A binder for this site on the preprotein translocase subunit SecB from Flavobacterium has to cover a long, chemically mixed surface. Aliphatic and aromatic side chains from helices, a strand and neighboring loops lie among histidine, lysine, arginine and small hydroxyl-bearing residues. The problem is to bury the greasy parts while leaving the polar groups either a partner or access to water.

Target sequence: MKPIKAQAGVAFKFLNYRISNFSYNESSVKGNNFDIEFEPSGEYNSITGEYTLKLNFRAFNNDPKFEVITVTAFADYIFDQPYKIEELPKHFYLSAIPIFFPYIRAFISTLTLQTNHENGVMLLGLINFTNMADVLKEKTIAK

Starting design, a 93-residue minibinder: SAYVEIEEGENFVIVRQPVPVEDKNGVREGIQIMLIGYFEDDDEEFTKEEVEAAKEKFLELVREYTGVESLDDLEEYLETPDEDVIVIIAIIN

Modelled complex:
């Protein structure tokens, strides 16, 4: 059996990613007691078929609010045709963040390995991205 | 750029991708294999035949990277998976 590879039904490819901005501020709160937020959004060019996924990540303490980590990252995808924005498939919105997330997770682990001397490495677990797919679709704009 | 392989059916996507994996000692290279299925709208049914075909294609990927040869063995494998292999299965009806 040949390895699984792209077939006629494949609409998109993951091209690359980048971290455009990040911050780390040492917290006085012991342990890995923080909340996280993800804010996804997208820009799609229906002339070229290019889709850029933007992901804002924040880790913070509450009461008082204190931002420990912020990350702004982008992932570039390319569709096999310049589909109209309303034609982008649901499975793209379901998979785009999970494809991208391991790179963000690794960045955060690397950052905290170097900076969280008392709290240790921050290991983000698996996150259910299915509820984020509708948000991503809603926050995808034409450019 | 990452070398992400994507296979798409009407109601599912299968992904194989080299990814970083992490533990308490740092980050190393691993593999992520995913099967994600979905409904298109409220009045559609996810077909049993399509789901089973997707699971078989996905199992071929799993076998390549883990040696697991059946869905029953996959359930056991997922209780204590290899550290350098991320397996994601989500069927959304």
């Amino acid at each position: 059996m040949k390895p699984i590879k792209a077939q006629a039904g494949v609409a998109f490819k993951f091209l690359n990613y980048r971290i455009s901005n990040f911050s780390y501020n040492e917290s006085s709160v012991k342990g890995n007691n923080f909340d996280i937020e993800f804010e996804p959004s997208g820009e799609y060019n229906s002339i070229t078929g290019e889709y850029t996924l933007k992901l804002n990540f924040r880790a913070f303490n509450n009461d008082p609010k204190f931002e420990v980590i912020t990350v702004t990252a982008f992932a570039d995808y390319i569709f096999d045709q310049p589909y109209k924005i309303e034609e982008l498939p649901k499975h793209f919105y379901l998979s785009a963040i999970p494809i991208f997330f391991p790179y963000i997770r690794a960045f955060i682990s690397t950052l905290t390995l170097q900076t969280n001397h008392e709290n240790g490495v921050m290991l983000l677990g698996l996150i259910n991205f299915t509820n984020m797919a509708d948000v991503l679709k809603e926050k995808t704009i034409a450019k | 750029s990452a070398y992400v392989e994507i296979e798409e059916g009407e109601n599912f996507v299968i992904v194989r991708q080299p990814v970083p994996v992490e533990d308490k000692n740092g980050v190393r290279e691993g593999i992520q294999i995913m099967l994600i299925g979905y409904f298109e709208d409220d009045d559609e049914e996810f077909t049993k035949e399509e789901v089973e075909a997707a699971k078989e294609k996905f199992l071929e990927l799993v076998r390549e990277y883990t040696g697991v040869e059946s869905l029953d063995d996959l359930e056991e494998y997922l209780e204590t998976p290899d550290e350098d292999v991320i397996v994601i299965i989500a069927i959304i009806n």

The structures and binding effects described here all come from a structure prediction model, so treat them as plausible estimates that no experiment has checked.

The starting binder lays its strands against the target's helices, reaching from target Lys90 and His91 at one end to Arg105 and Ser109 at the other. Each variant makes one replacement in the working design, meaning the best design so far, and is compared with it.

## Variant 1: Val15 to Leu

Changing Val15 to Leu, in the binder's second strand, is predicted to diminish binding. Valine rests against target Ile99, and the longer leucine keeps that contact while also reaching Ser95. However, the binder shifts, its Glu8 loses a hydrogen bond to the backbone of target Ala11, and its Val27 leaves target Ala106. The extra bulk probably fits only by displacing the rest of the interface. Valine stays.

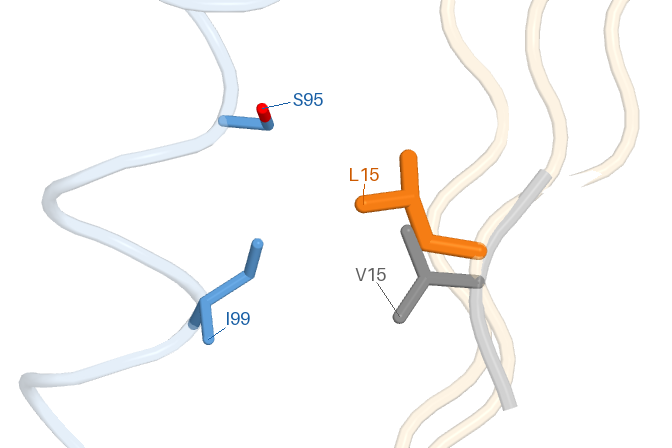
Val15 to Leu beside target Ser95 and Ile99, with the old side chain in gray, the new one in orange and target residues in blue. In every panel, a dashed line is a polar contact in that particular model; the text follows the consensus of the predictions, so the two can differ.

## Variant 2: Glu7 to His

With Glu7 to His, in the first strand, predicted binding is essentially unchanged. The glutamate only grazes target Val10, whereas histidine settles against target Gln7 and the binder moves on the surface. A contact with this polar loop residue apparently brings no net benefit, and the working design keeps Glu7.

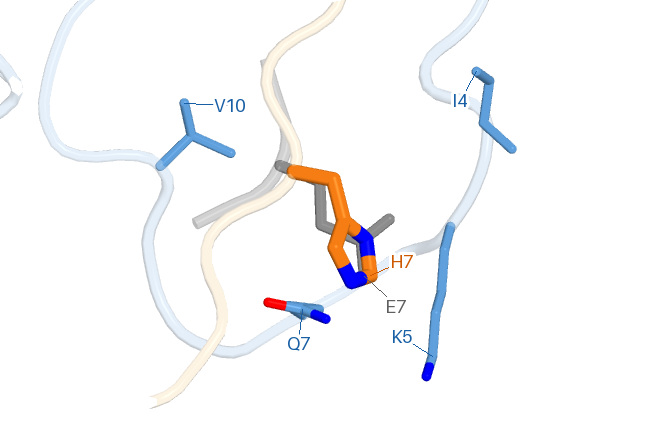
Glu7 to His near target Ile4, Lys5, Gln7 and Val10.

## Variant 3: Pro20 to Asp

Replacing Pro20 with Asp in the second strand makes the binder far less likely to bind, by the model. Proline lies against target Tyr103 and Ala106, a good setting for a compact nonpolar ring. With aspartate the model cannot place the binder reliably, so there are no new contacts to interpret. Plausibly, a carboxylate is costly to bury here, and the backbone also misses proline's rigidity. Pro20 is retained.

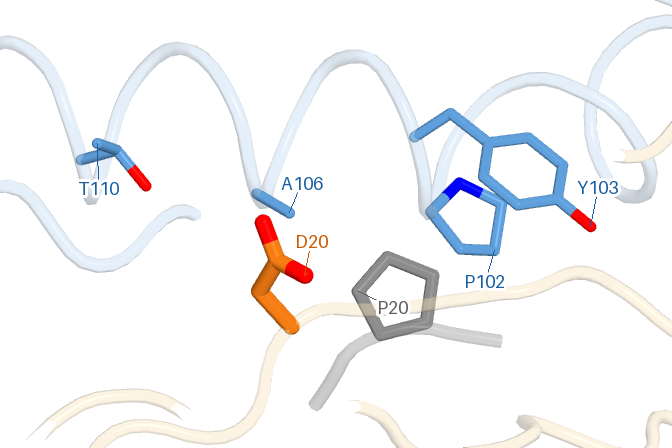
Pro20 to Asp, overlaid on the earlier design's pose, with target Pro102, Tyr103, Ala106 and Thr110.

## Variant 4: Val13 to Ile

Val13 to Ile, also in the second strand, is predicted to boost binding. Valine touches target His91, and isoleucine holds that contact while extending to target Phe12. The added methyl group likely fills space beside the aromatic ring without giving up the beta branching that suits a strand. Nearby, target Lys90 gains a backbone hydrogen bond and packing from binder Glu40, plus a salt bridge with binder Asp42. This variant becomes the working design.

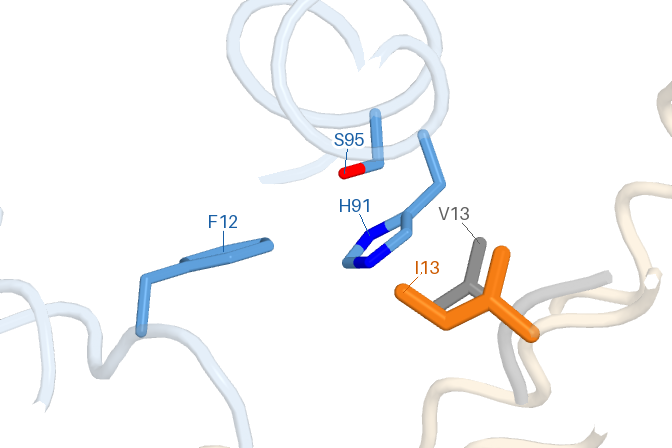
Val13 to Ile alongside target Phe12, His91 and Ser95.

## Variant 5: Glu8 to Ile

When the first strand takes Glu8 to Ile, predicted binding is improved. Glutamate touches target Val10 and His91 and hydrogen bonds to both His91 and the Ala11 backbone. Isoleucine gives up those bonds and instead nestles against target Ala11, Phe12 and His91, while its main chain hydrogen bonds to that of target Gln7.

Elsewhere, binder Tyr38 picks up a hydrogen bond to target His91 and binder Leu78 meets target Leu126 and Ile127. Binder Val4 loses target Ile99, and binder Glu40 loses target Lys90. Nonpolar burial next to Ile13 seems worth more than the glutamate's hydrogen bonds, which must compete with water. The working design now carries Ile8 and Ile13.

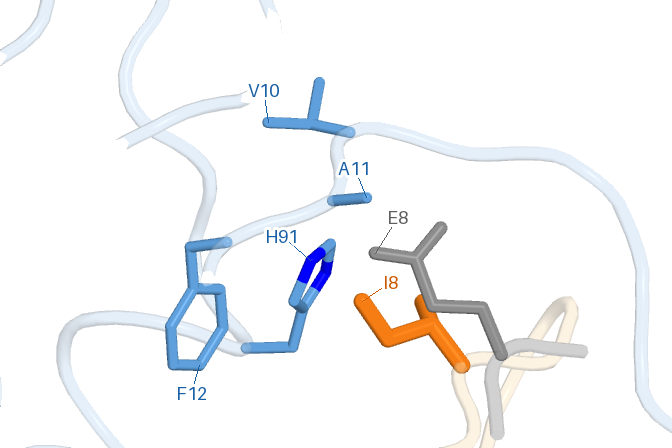
Glu8 to Ile among target Val10, Ala11, Phe12 and His91.

## Variant 6: Glu22 to Val

Glu22 to Val, further along the second strand, is far inferior by the score. Both side chains lie against target Ala106 and Ser109, so the local contacts explain little. The binder does shift, and its distant Tyr38 loses both its packing with target Lys90 and its hydrogen bond to His91. Glutamate may complement the positive charge of target Arg105, its salt bridge partner in the starting design, although that bridge is absent from the working design. Glu22 remains.

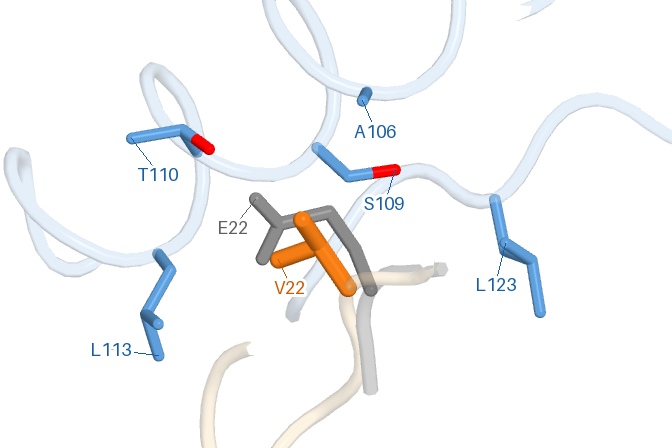
Glu22 to Val with target Ala106, Ser109, Thr110, Leu113 and Leu123.

## Variant 7: Phe39 to Tyr

The loop replacement Phe39 to Tyr leaves the binder less likely to bind, by the model. Either residue hydrogen bonds through its backbone to target Lys90. Tyrosine also touches target Lys2, while binder Ala53 loses target Met1. The added hydroxyl may unsettle the way the target's N-terminus lies on the binder, though the evidence is thin. Phenylalanine is kept.

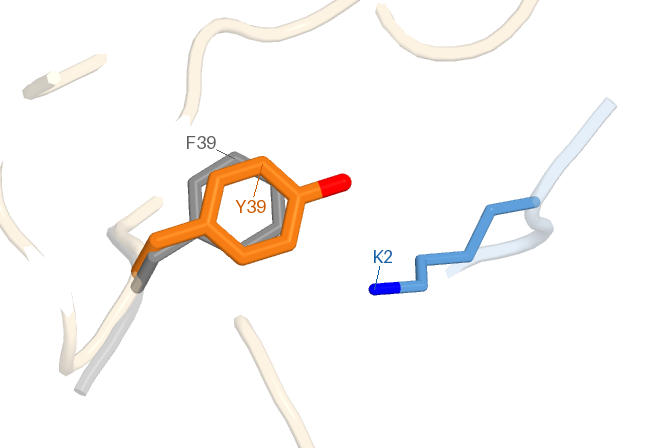
Phe39 to Tyr next to target Lys2.

## Variant 8: Val87 to Glu

Putting Glu in place of Val87, in the fifth strand, is predicted to diminish binding sharply. Valine sits against target Asn128 and Thr130, but glutamate only brushes target Pro98 and Leu126, neither of which can balance its charge. Binder Gln17 also loses its packing with target Ile99 and its hydrogen bond to Tyr103. An unpaired carboxylate in nonpolar surroundings is a likely source of this wider disruption. The working design keeps valine.

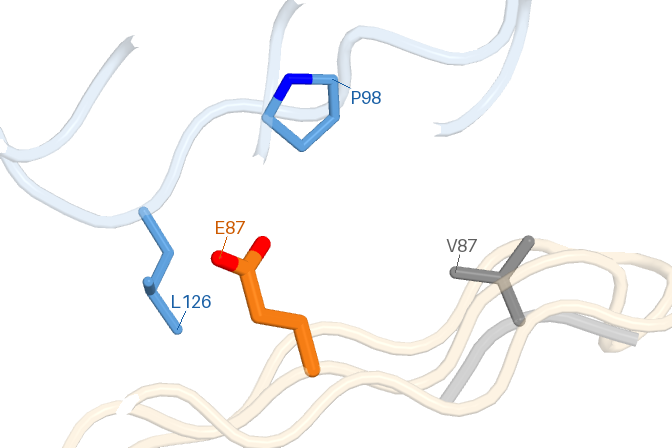
Val87 to Glu, with the old binder overlaid on the new pose, near target Pro98 and Leu126.

## Variant 9: Lys24 to Glu

With Lys24 to Glu, in the loop after the second strand, predicted binding is greatly reduced. Lysine only skims target Leu113 and Val121, and glutamate does much the same, adding a faint contact with Leu123. Yet the binder repositions, and its Tyr38 and Phe39 both lose target Lys90. The direct contacts do not account for so large an effect. One possibility is that another acid after binder Glu22 and Asp23 alters the loop. Lysine stays.

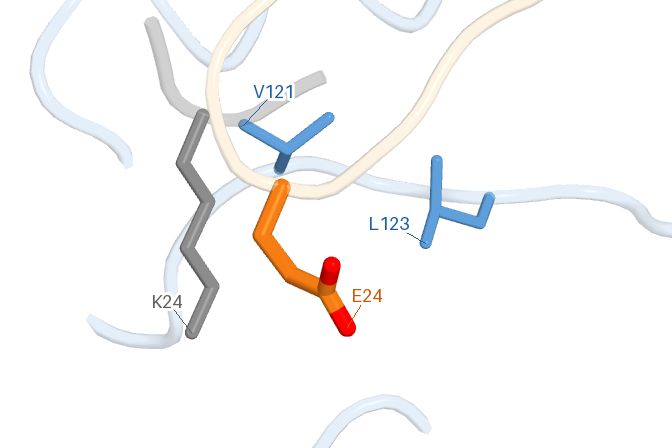
Lys24 to Glu near target Val121 and Leu123.

## Variant 10: Tyr38 to Ser

Tyr38 to Ser, in the loop after the third strand, is predicted to diminish binding severely. Tyrosine spans target Lys90, His91 and Leu94 and hydrogen bonds to His91, whereas serine reaches only Lys90. The binder shifts, and both its Ile8 and Ile13 come away from target Phe12. Serine has a hydroxyl but lacks the ring's reach and surface, which suggests that tyrosine braces this whole end of the interface. Tyr38 is retained.

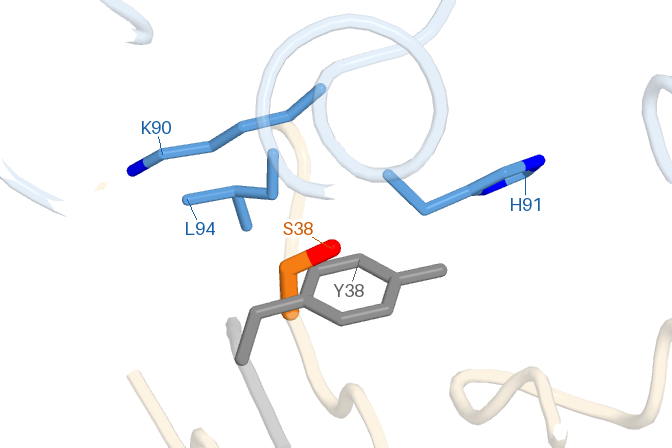
Tyr38 to Ser facing target Lys90, His91 and Leu94.

## Variant 11: Ile36 to Tyr

After Ile36 to Tyr, in the third strand, the binder is much less likely to bind, by the model. Isoleucine fits against target Leu94 and Ser95, but tyrosine touches only Ser95. Binder Ile8 also loses target Phe12, and binder Gln17 loses its hydrogen bond to target Tyr103. The long, flat ring is probably the wrong shape for the space that isoleucine fills against this helix. The replacement is dropped.

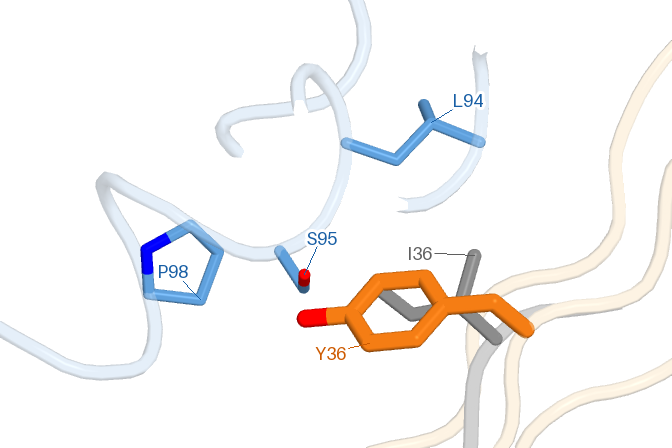
Ile36 to Tyr beside target Leu94, Ser95 and Pro98.

## Variant 12: Leu78 to Gln

For Leu78 to Gln, in the fourth strand, predicted binding is about the same. Leucine covers target Leu126, Ile127 and Asn128. Glutamine lets go of Ile127 but adds a hydrogen bond to the Leu126 backbone, while binder Thr80 and Val87 lose their links to target Asn128. The gains and losses seem to cancel, as is reasonable beside a loop that offers both nonpolar side chains and free backbone groups. Leucine remains in the working design.

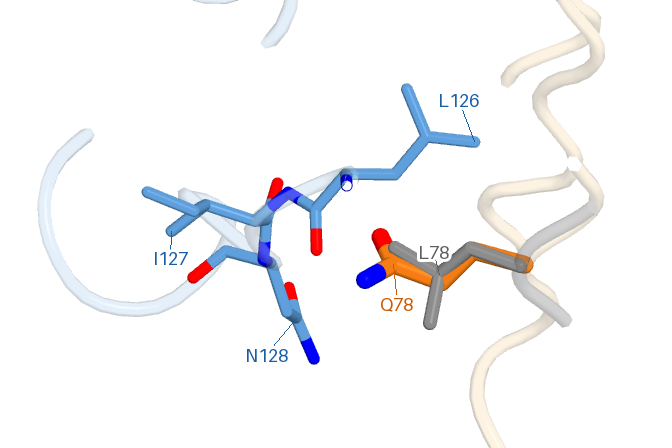
Leu78 to Gln along target Leu126, Ile127 and Asn128.

## Variant 13: Ile36 to Val

Ile36 to Val, back in the third strand, proves far inferior by the score. Valine keeps target Leu94 but no longer reaches Ser95, which binder Met34 now touches instead. That is a large penalty for removing one methyl group. Tyrosine and valine each keep only part of isoleucine's footprint, so the position appears to need a shape that meets both target residues together. Ile36 stays.

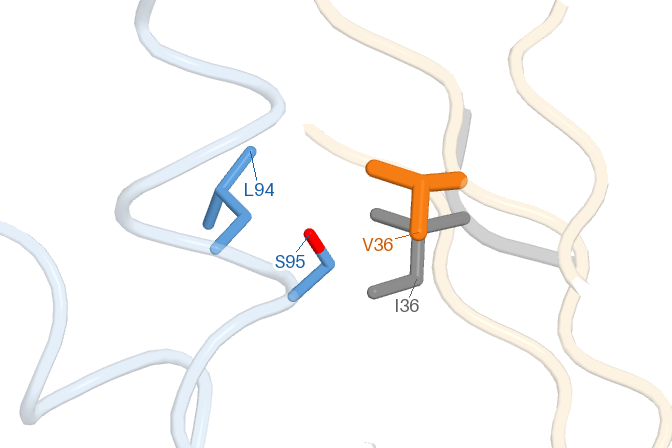
Ile36 to Val against target Leu94 and Ser95.

## Variant 14: Glu10 to Gln

Glu10 to Gln, in the turn between the first two strands, leaves predicted binding effectively unchanged. Glutamate has only glancing contact with target Lys2, Lys5 and Gln7, and glutamine just grazes target Ala8. Binder Phe12 and Ala53 lose target Ile4 and Met1, respectively, at little apparent cost. The negative charge seems dispensable, but removing it gains nothing, so Glu10 is kept.

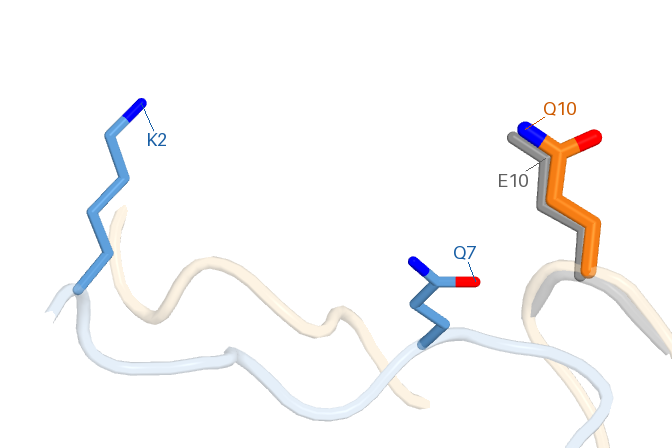
Glu10 to Gln near target Lys2 and Gln7.

## Variant 15: Asp23 to Phe

Changing Asp23 to Phe, at the end of the second strand, is predicted to diminish binding substantially. Target Val121 and Leu123 are nearby, but the ring makes no firmer contact with them than aspartate does. The binder shifts, and its Asp42 loses the salt bridge to target Lys90. The local contacts give no clear cause, though the phenyl group may be left exposed while the adjoining loop loses aspartate's support. Asp23 remains.

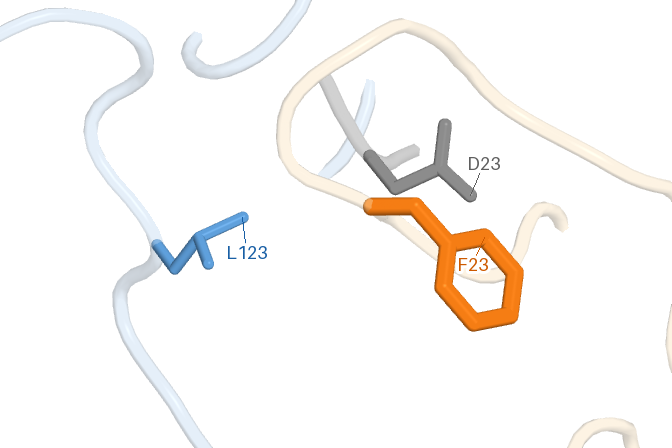
Asp23 to Phe near target Leu123.

## Variant 16: Glu10 to Lys

With Glu10 to Lys in the first turn, predicted binding is strongly reduced. Like glutamine, lysine trades the faint contacts with target Lys2, Lys5 and Gln7 for a faint one with Ala8. This time binder Phe39 also loses its backbone hydrogen bond to target Lys90. Since neutral glutamine is tolerated, repulsion from the target's N-terminal lysines is a more plausible explanation than loss of the acid. The working design keeps Glu10.

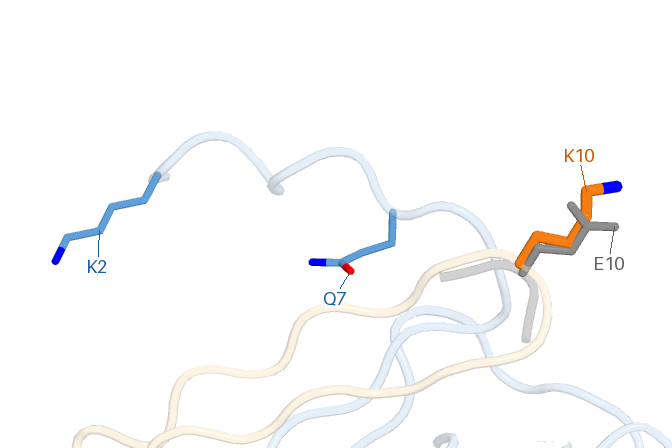
Glu10 to Lys in the vicinity of target Lys2 and Gln7.

## Variant 17: Ala54 to Tyr

Ala54 to Tyr, in the binder's first helix, comes out about level by the score. Neither residue holds a consistent contact with the target. There is some reshuffling, with binder Glu10 meeting target Ile4 and binder Ile8 leaving target Phe12, but the ring itself seems to find nothing to cover. Alanine stays.

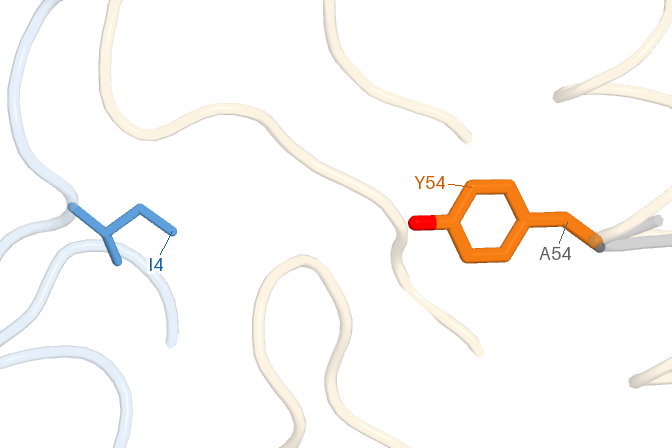
Ala54 to Tyr, shown with target Ile4.

## Variant 18: Ala53 to Met

Replacing Ala53 with Met in the same helix makes the binder about as likely to bind as before, by the model. Alanine touches target Met1, while methionine has no stable partner on the target. Chain ends are often mobile, so this contact probably contributes little. The replacement is not carried forward.

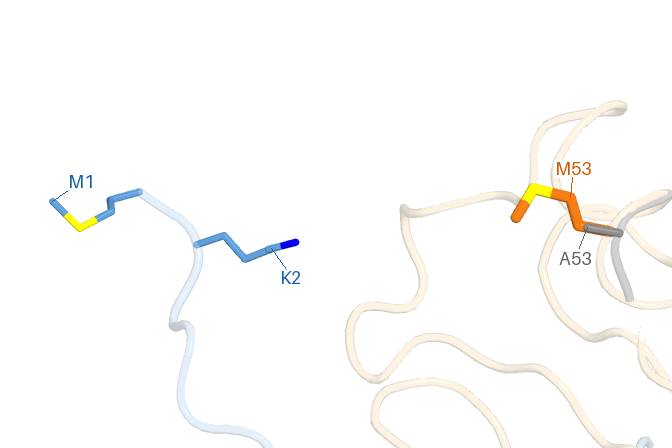
Ala53 to Met near target Met1 and Lys2.

## What this target wants from a binder

The best design overall is variant 5, which combines Val13 to Ile with Glu8 to Ile. It is far superior to the starting design by the score, and the model is confident in its interface.

Final sequence: SAYVEIEIGENFIIVRQPVPVEDKNGVREGIQIMLIGYFEDDDEEFTKEEVEAAKEKFLELVREYTGVESLDDLEEYLETPDEDVIVIIAIIN

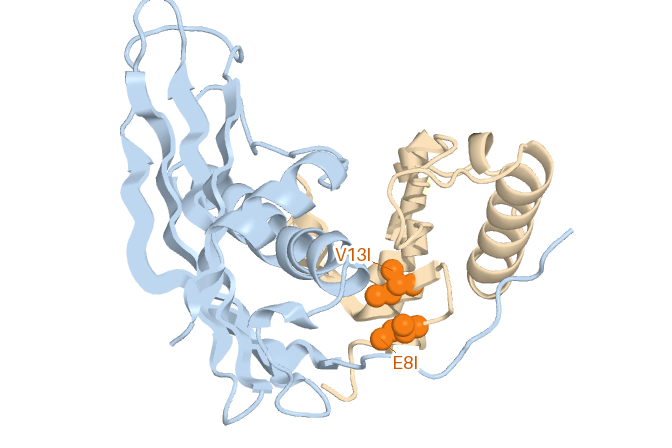
The whole final complex, with the target in pale blue, the binder in pale orange and the side chains that differ from the start as orange spheres.

The predictions favor closely fitted nonpolar side chains along the target's helices and around its Phe12. That means isoleucine at binder positions 8 and 13 against target Phe12 and His91, and Tyr38 across target Lys90, His91 and Leu94. Size matters too: the model prefers Ile36 to either valine or tyrosine at target Leu94 and Ser95, and Val15 to leucine at target Ile99. Compact binder residues Pro20, on target Tyr103 and Ala106, and Val87, on target Asn128 and Thr130, are both favored over the acids tried there.

Polar contacts complete the modelled interface. Binder Gln17 and Gln32 hydrogen bond to the backbone of target Ile99 and Pro98, and binder Asp42 and Glu76 pair with target Lys90 and Arg105, although no variant tests these residues. Binder position 78 accepts either leucine or glutamine.

At the margins, the predictions favor keeping binder Glu22, Asp23, Lys24 and Phe39, and avoiding a positive charge at position 10. They give no reward for the larger side chains tried at positions 53 and 54. Added nonpolar bulk is favored where it fills space and preserves the main packing, and disfavored where it pushes the binder off its other contacts.